# Fitting a minibinder to a DUF2218 domain

A methionine on one of the target's helices sits where both helices of our starting binder meet it, with histidines nearby and charged residues around the rim. The target is a DUF2218 domain-containing protein from Roseateles.

Target sequence: MFTAQSHISTERADAFLFKLCKHFGRKVPVQFDASQGEVQFDAGLCRMQSQDGRLLFTCSATDRDSALMLTRIIDGHMAMLMKQPDLSLDWQWGSTDSPAAAGAFVPR

Starting binder: SPPFLFEEIYELFDLFLDMMLEELKRLRRRYRRQGRPPSLSAIIRVFERLFRNFRRVLRRYLRQ

In silico complex, binder last:
Amino acid sequence: MFTAQSHISTERADAFLFKLCKHFGRKVPVQFDASQGEVQFDAGLCRMQSQDGRLLFTCSATDRDSALMLTRIIDGHMAMLMKQPDLSLDWQWGSTDSPAAAGAFVPR
Amino acid sequence: SPPFLFEEIYELFDLFLDMMLEELKRLRRRYRRQGRPPSLSAIIRVFERLFRNFRRVLRRYLRQ
């Protein structure tokens, strides 16, 4: 299992979560609410969370190329939505055995 | 090129179309409020700006 995490700071975090989930939901299974979303791509899973002016991403897949594809999909969509064509998120790769590595946000 | 390239391009193109439609809806709401349609120049400028951004994002995929 390959897992990558990133985030972006934006006052529009809630709006971008909604736009991404609605956009992807036309083609793949998506569950989301105002602050969390889960997108089931054929290649793997992408989870999103908006909190405190941040939009957090966690991408996971069973093989490395699929997980890389998910990160590139998110990078491209955020570059489009932010209107910053050179934008690339800083992805942290981790183990599925660590809850902290699987998500930057750990609920209490 | 990787086997996922067309799918990645398709997703970005689909998002570009959503963004264009959103901008046109904004222009439509504004003109209905003001009783005056947007100029052709304003419509063209919105399209050109969005397309230029989209093209630059796509070029990243061709180089990778």

Every structure and outcome here is a computational prediction, and none comes from an assay.

That methionine is the target's Met80. The binder's first helix runs from the target's Met69 past His23 and His77, while its second reaches the target loop around Pro85. Replacements are always in the binder, and the residues they touch are the target's. Each mutant is compared with the baseline, the best design so far.

## Along the first helix

Which is predicted to bind more strongly, the starting baseline or a mutant with phenylalanine 4 to leucine and leucine 15 to alanine? Phe4 rests on Met69, and Leu15 nestles among His23, His77, Met80 and Leu81.

Result: The baseline, by a wide predicted margin. The mutant finds no reliable pose. Alanine probably leaves the pocket underfilled, though either replacement could contribute.

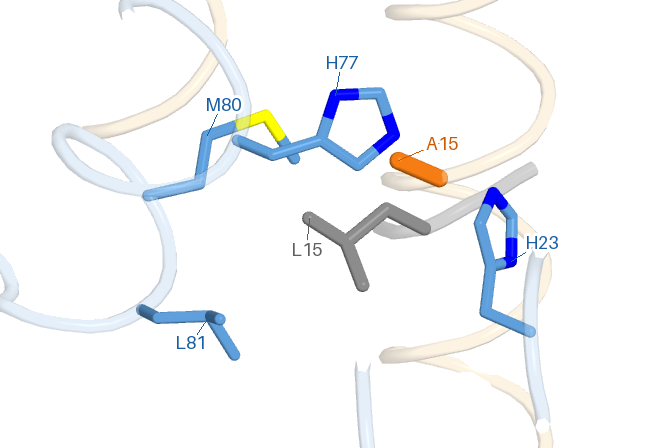
Leucine 15 to alanine beside His23, His77, Met80 and Leu81, with the old side chain gray, the new one orange and target residues blue. Throughout, dashed lines are the polar contacts of just the one model drawn; some don't hold up in repeat predictions, and the text doesn't count them.

Could leucine 15 to phenylalanine and aspartate 18 to phenylalanine cost the binder some predicted grip? Leu15 occupies that pocket, and Asp18 forms a salt bridge with Arg26.

Result: No, the predicted grip tightens greatly, and this mutant becomes the baseline. Phe15 keeps the same neighbors, while Phe18 lies against Lys19, Lys22 and His23. The rings plausibly bury enough surface to outweigh the lost salt bridges to Arg26, but we cannot divide the credit.

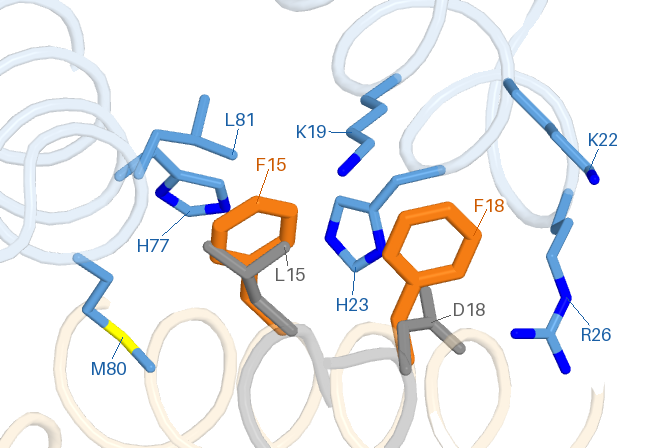
Phenylalanine replacing leucine 15 and aspartate 18, near the target's Lys19, Lys22, His23, Arg26, His77 and Met80.

What follows from proline 2 to arginine, phenylalanine 4 to glutamine and methionine 20 to isoleucine? Pro2 touches Arg72, Phe4 covers Asp65 and Met69, and Met20 has no lasting partner.

Result: Predicted binding becomes much weaker. None of the new residues holds a contact, and the binder's Pro3 leaves Asp65. An arginine near the target's Arg72 may be repelled.

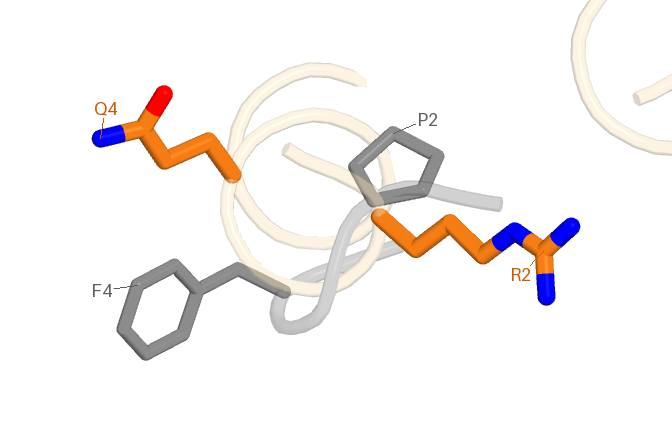
Phenylalanine 4 to glutamine and proline 2 to arginine, with the old binder laid onto the new pose and no target residue near enough to draw.

How would you sum up phenylalanine 4 to glutamine with aspartate 14 to glycine? Phe4 covers Asp65 and Met69, while Asp14 touches His23 and pairs with Lys27.

Result: Essentially unaltered binding is predicted, so the baseline stays. Gln4 still reaches Met69, and Gly14 only grazes its partners. The salt bridge looks dispensable, and glutamine alone seems unlikely to explain the previous loss.

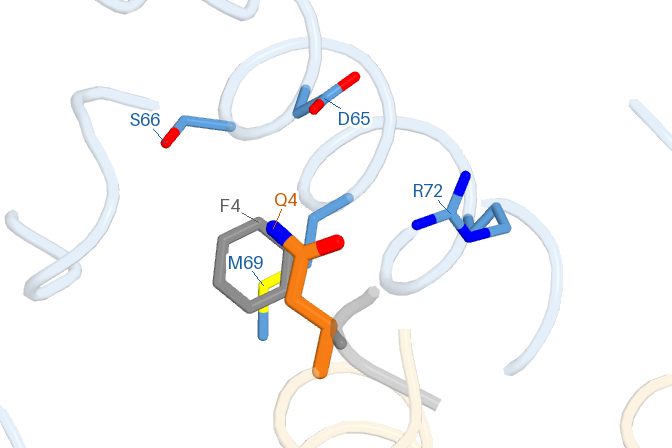
Phenylalanine 4 to glutamine beside the target's Asp65, Ser66, Met69 and Arg72.

## The histidine pocket and the rim

Would you agree that phenylalanine 15 to threonine with arginine 60 to valine makes a better predicted binder? Phe15 fills the pocket, and Arg60, on the second helix, hydrogen-bonds to the backbone of Pro85 and Leu87.

Result: Disagree; it is predicted to bind far worse, with no dependable pose. Threonine is small and polar for this pocket, and valine's side chain cannot donate hydrogen bonds, so both are suspects.

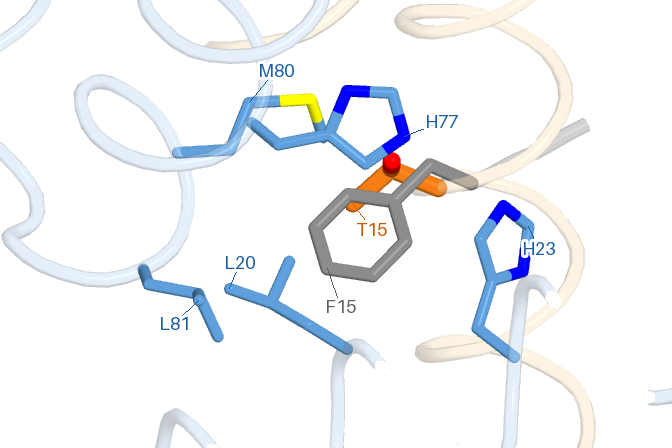
Phenylalanine 15 to threonine, laid onto the baseline pose among the target's Leu20, His23, His77, Met80 and Leu81.

Which ranks higher, the baseline or a mutant with phenylalanine 4 to tyrosine, glutamate 22 to methionine and arginine 63 to lysine? Phe4 touches Asp65 and Met69, Glu22 pairs with Lys22, and Arg63, in the binder's tail, has no steady partner.

Result: Neither; they look equivalent in the prediction, and the baseline stays. Tyr4 keeps both contacts, while Met22 and Lys63 hold none. The lost salt bridge may be worth little at the rim, where water competes.

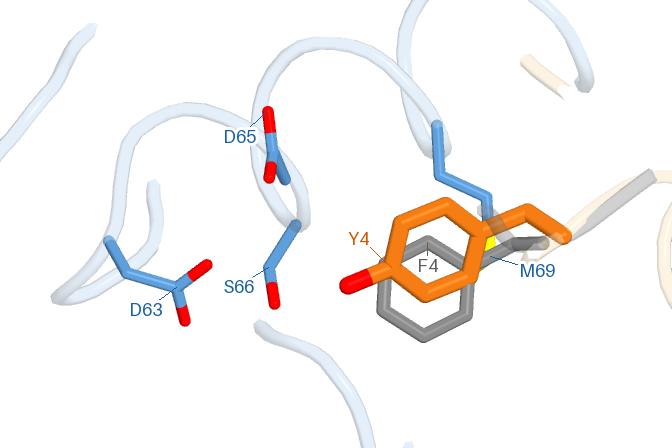
Phenylalanine 4 to tyrosine near the target's Asp63, Asp65, Ser66 and Met69.

Might aspartate 14 to glutamate, phenylalanine 16 to histidine and arginine 60 to lysine loosen the modelled grip? Asp14 meets His23 and Lys27, Phe16 leans on Met80, and Arg60 bonds to the loop backbone.

Result: No, the predicted grip stays about as before, and we keep the baseline. Glu14 retains the Lys27 salt bridge, His16 just brushes Met80, and Lys60 hydrogen-bonds to Ser88 and the backbone of Asp86 and Leu87. Another long, positive donor apparently serves the loop.

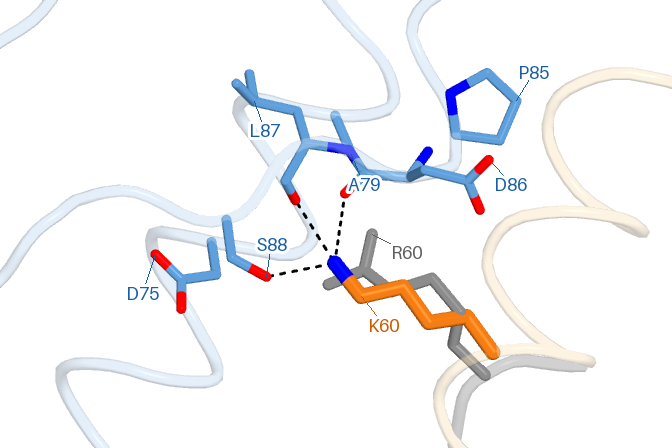
Arginine 60 to lysine beside the target's Pro85, Asp86, Leu87 and Ser88.

What consequence do phenylalanine 15 to tryptophan and glutamate 22 to tyrosine have? Phe15 sits between the histidines, Met80 and Leu81, and Glu22 pairs with Lys22.

Result: Predicted binding becomes much weaker. Trp15 touches the same residues and Tyr22 holds none, while the binder's Phe18 leaves Lys19 and its Met19 leaves Met80. Since losing Glu22 was tolerated before, the bulky indole is the likelier cause, perhaps prying neighbors away.

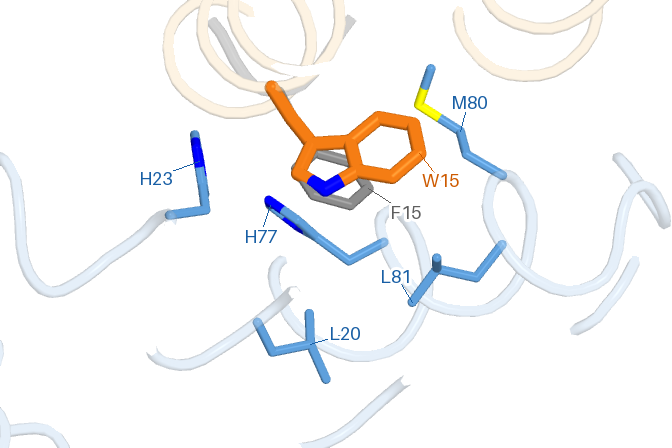
Phenylalanine 15 to tryptophan among the target's Leu20, His23, His77, Met80 and Leu81.

How would you describe the expected binding after glutamate 8 to alanine and phenylalanine 15 to tyrosine? Glu8 lies against Met69 and Arg72, and Phe15 is in its pocket.

Result: Greatly reduced binding is predicted. Ala8 touches Ile73 instead, and Tyr15 keeps the pocket contacts, but the binder's Leu12 slips off Met80 and its Phe18 off Lys19. Burying a hydroxyl may be costly, as may uncovering Met69.

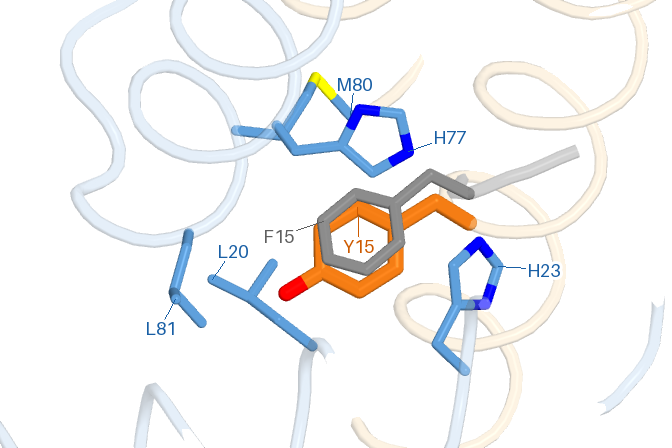
Phenylalanine 15 to tyrosine beside the target's Leu20, His23, His77, Met80 and Leu81.

Is it fair to claim that phenylalanine 15 to tryptophan with arginine 63 to lysine beats the baseline? Phe15 packs into the pocket, while Arg63 holds nothing.

Result: No; predicted binding is far worse, and no convincing pose emerges. Lys63 was tolerated earlier, which strengthens the inference that tryptophan is too large.

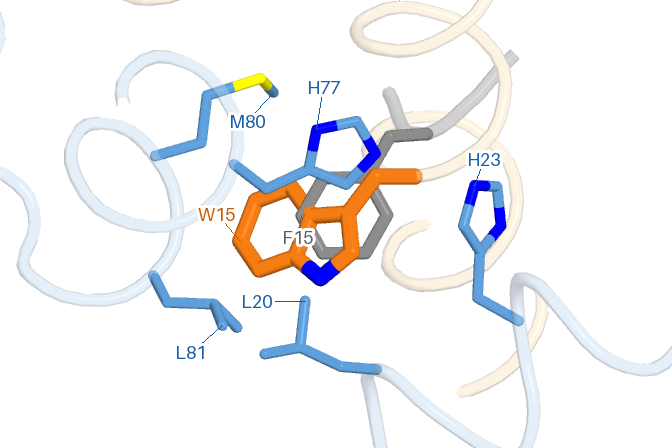
Phenylalanine 15 to tryptophan, laid onto the baseline pose near the target's His23, His77, Met80 and Leu81.

Which is expected to bind more strongly, the baseline or a mutant with glutamate 11 to serine and asparagine 53 to glutamate? Glu11 hydrogen-bonds to both histidines, touches Phe24 and pairs with Lys27; Asn53, on the second helix, grazes Lys83.

Result: The baseline is plainly stronger in the prediction. Both new residues merely skim the target, and the binder's Val57 loses Met80. Serine is probably too short to cover this surface, though Glu53 may share the blame.

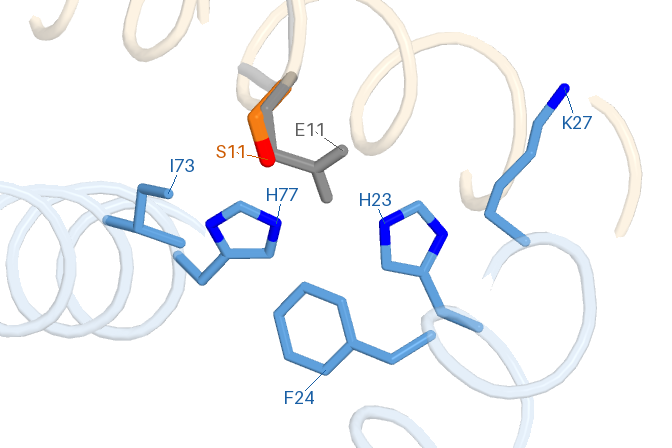
Glutamate 11 to serine near the target's His23, Phe24, Lys27, Ile73 and His77.

## The second helix and the target's loop

Could phenylalanine 15 to methionine, phenylalanine 54 to histidine and arginine 63 to lysine cost some computed grip? Phe15 fills the pocket, Phe54 meets Met80 from the second helix, and Arg63 is free.

Result: Yes, the predicted grip loosens greatly, leaving no trustworthy pose. A flexible chain and a polar ring may enclose Met80 less well than two phenylalanines.

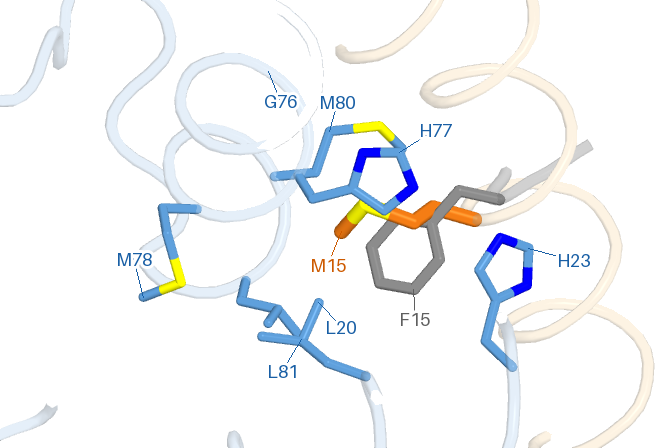
Phenylalanine 15 to methionine, laid onto the baseline pose among the target's Leu20, His23, His77, Met80 and Leu81.

What happens with arginine 56 to methionine and arginine 63 to phenylalanine? Arg56 rests on Pro85, and Arg63 has no regular contact.

Result: Predicted binding becomes much weaker, without a settled pose. So modest a contact does not explain the loss; removing positive charge near the target's Asp86 is one possibility.

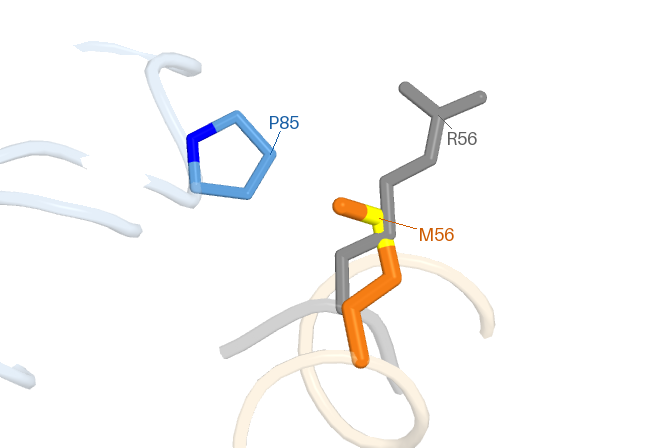
Arginine 56 to methionine, laid onto the baseline pose beside the target's Pro85.

How would you summarize arginine 56 to tryptophan with arginine 60 to glutamine? Arg56 touches Pro85, and Arg60 bonds to the backbone of Pro85 and Leu87.

Result: Sharply reduced binding is predicted, again with no reliable pose. The loop may prefer long, positive side chains, although neither arginine has been replaced alone.

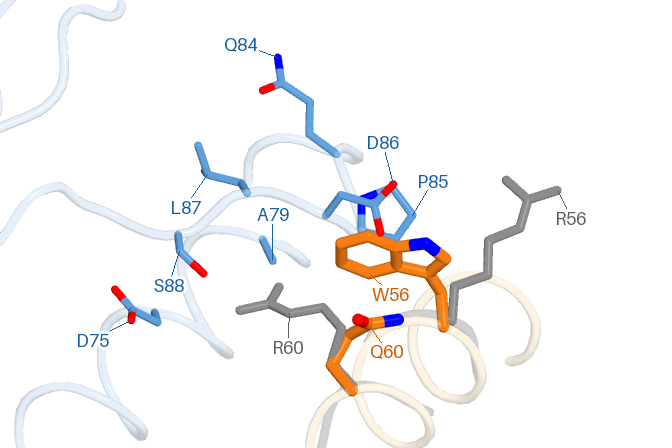
Arginine 60 to glutamine and arginine 56 to tryptophan, laid onto the baseline pose along the target's Gln84 to Ser88.

## Around the target's Met69 and Ile73

Do you agree that glutamate 7 to isoleucine, glutamate 8 to isoleucine and arginine 26 to glutamate make a better predicted binder? Both glutamates touch Met69, Glu8 also touches Arg72, and the binder's Arg26 sits near the like-charged Lys19.

Result: Agree; it is predicted to bind plainly better and becomes the baseline. The isoleucines keep those partners, and Glu26 makes no steady contact. Nonpolar cover probably suits Met69, and a repulsion disappears, but these effects cannot be separated.

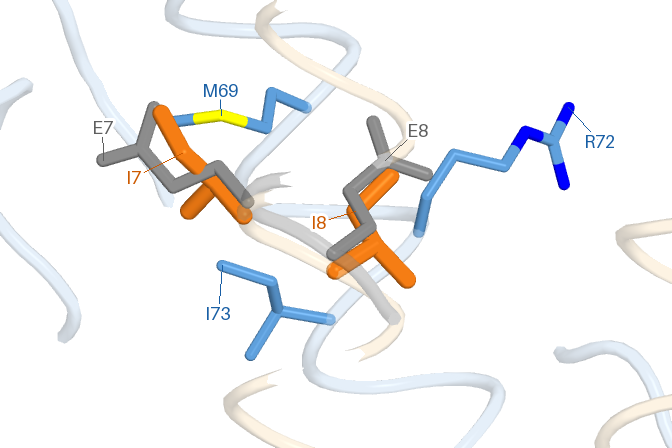
Glutamates 7 and 8 to isoleucine beside the target's Met69, Arg72 and Ile73.

Which ranks higher, this baseline or a mutant with glutamate 11 to leucine and methionine 19 to leucine? Here Glu11 pairs with Lys27, and Met19 touches Met80.

Result: Neither; predicted binding looks equivalent, and the baseline stays. Leu11 packs against Ile73, Leu19 keeps Met80, and the binder's Tyr10 picks up Lys27. These new contacts may repay the lost salt bridge, as serine's apparently could not.

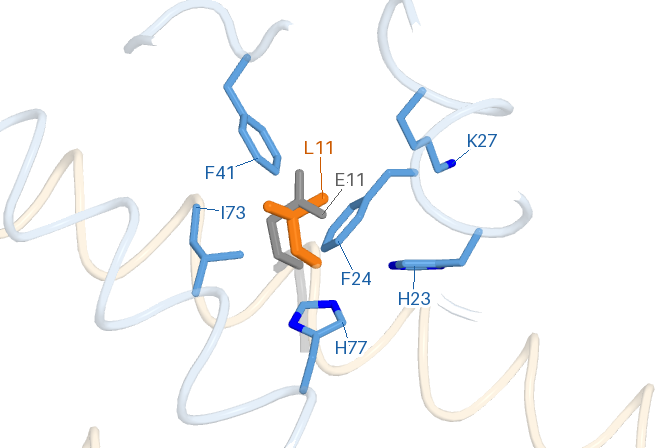
Glutamate 11 to leucine near the target's His23, Phe24, Lys27, Ile73 and His77.

Could phenylalanine 4 to glutamine, asparagine 53 to threonine and tyrosine 61 to valine weaken the modelled grip? Phe4 covers Asp65, Ser66 and Met69, Asn53 bonds to Met80's backbone, and Tyr61 packs against and hydrogen-bonds to Arg72 and Gly76.

Result: No, the predicted grip stays much the same, and the baseline is retained. Gln4 bonds to Asp65's backbone and touches Met69, Thr53 rests on Met80, and Val61 loses contact. Tyr61 seems replaceable, or gains elsewhere offset it.

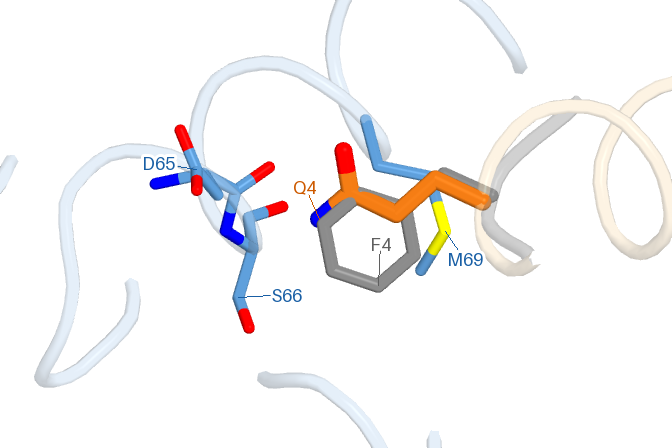
Phenylalanine 4 to glutamine beside the target's Asp65, Ser66 and Met69.

## What this target wants

The best design carries Ile7, Ile8, Phe15, Phe18 and Glu26. It is predicted to bind far better than the start, with a confidently modelled interface.

Final binder: SPPFLFIIIYELFDFFLFMMLEELKELRRRYRRQGRPPSLSAIIRVFERLFRNFRRVLRRYLRQ

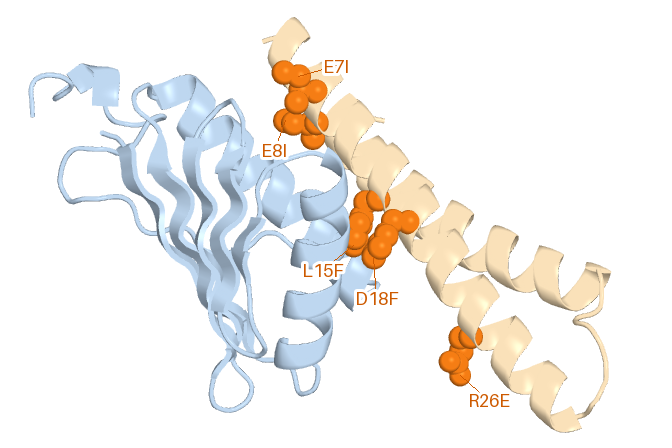
The final complex, with the target pale blue, the binder pale orange and side chains that differ from the start as orange spheres.

The predictions favor a nonpolar core. Binder position 15 is best served by phenylalanine, amid the target's Leu20, His23, His77, Met80 and Leu81. Mutants carrying alanine, threonine, methionine, tyrosine or tryptophan there all fare far worse, though each has other replacements too. The binder's Leu12, Met19, Phe54 and Val57 complete the cover over Met80, and its Phe18 extends the packing across the target's Lys19, Lys22 and His23.

Toward the edges, the predictions favor isoleucines at binder positions 7 and 8 over the target's Met69, and glutamate or leucine rather than serine at 11. Facing the target's loop, they favor arginine at 56 and arginine or lysine at 60. Binder positions 4, 14 and 22 look forgiving. Avoid underfilling or crowding the histidine pocket, stripping positive charge from beside the loop, and placing arginine near the target's Lys19 or Arg72.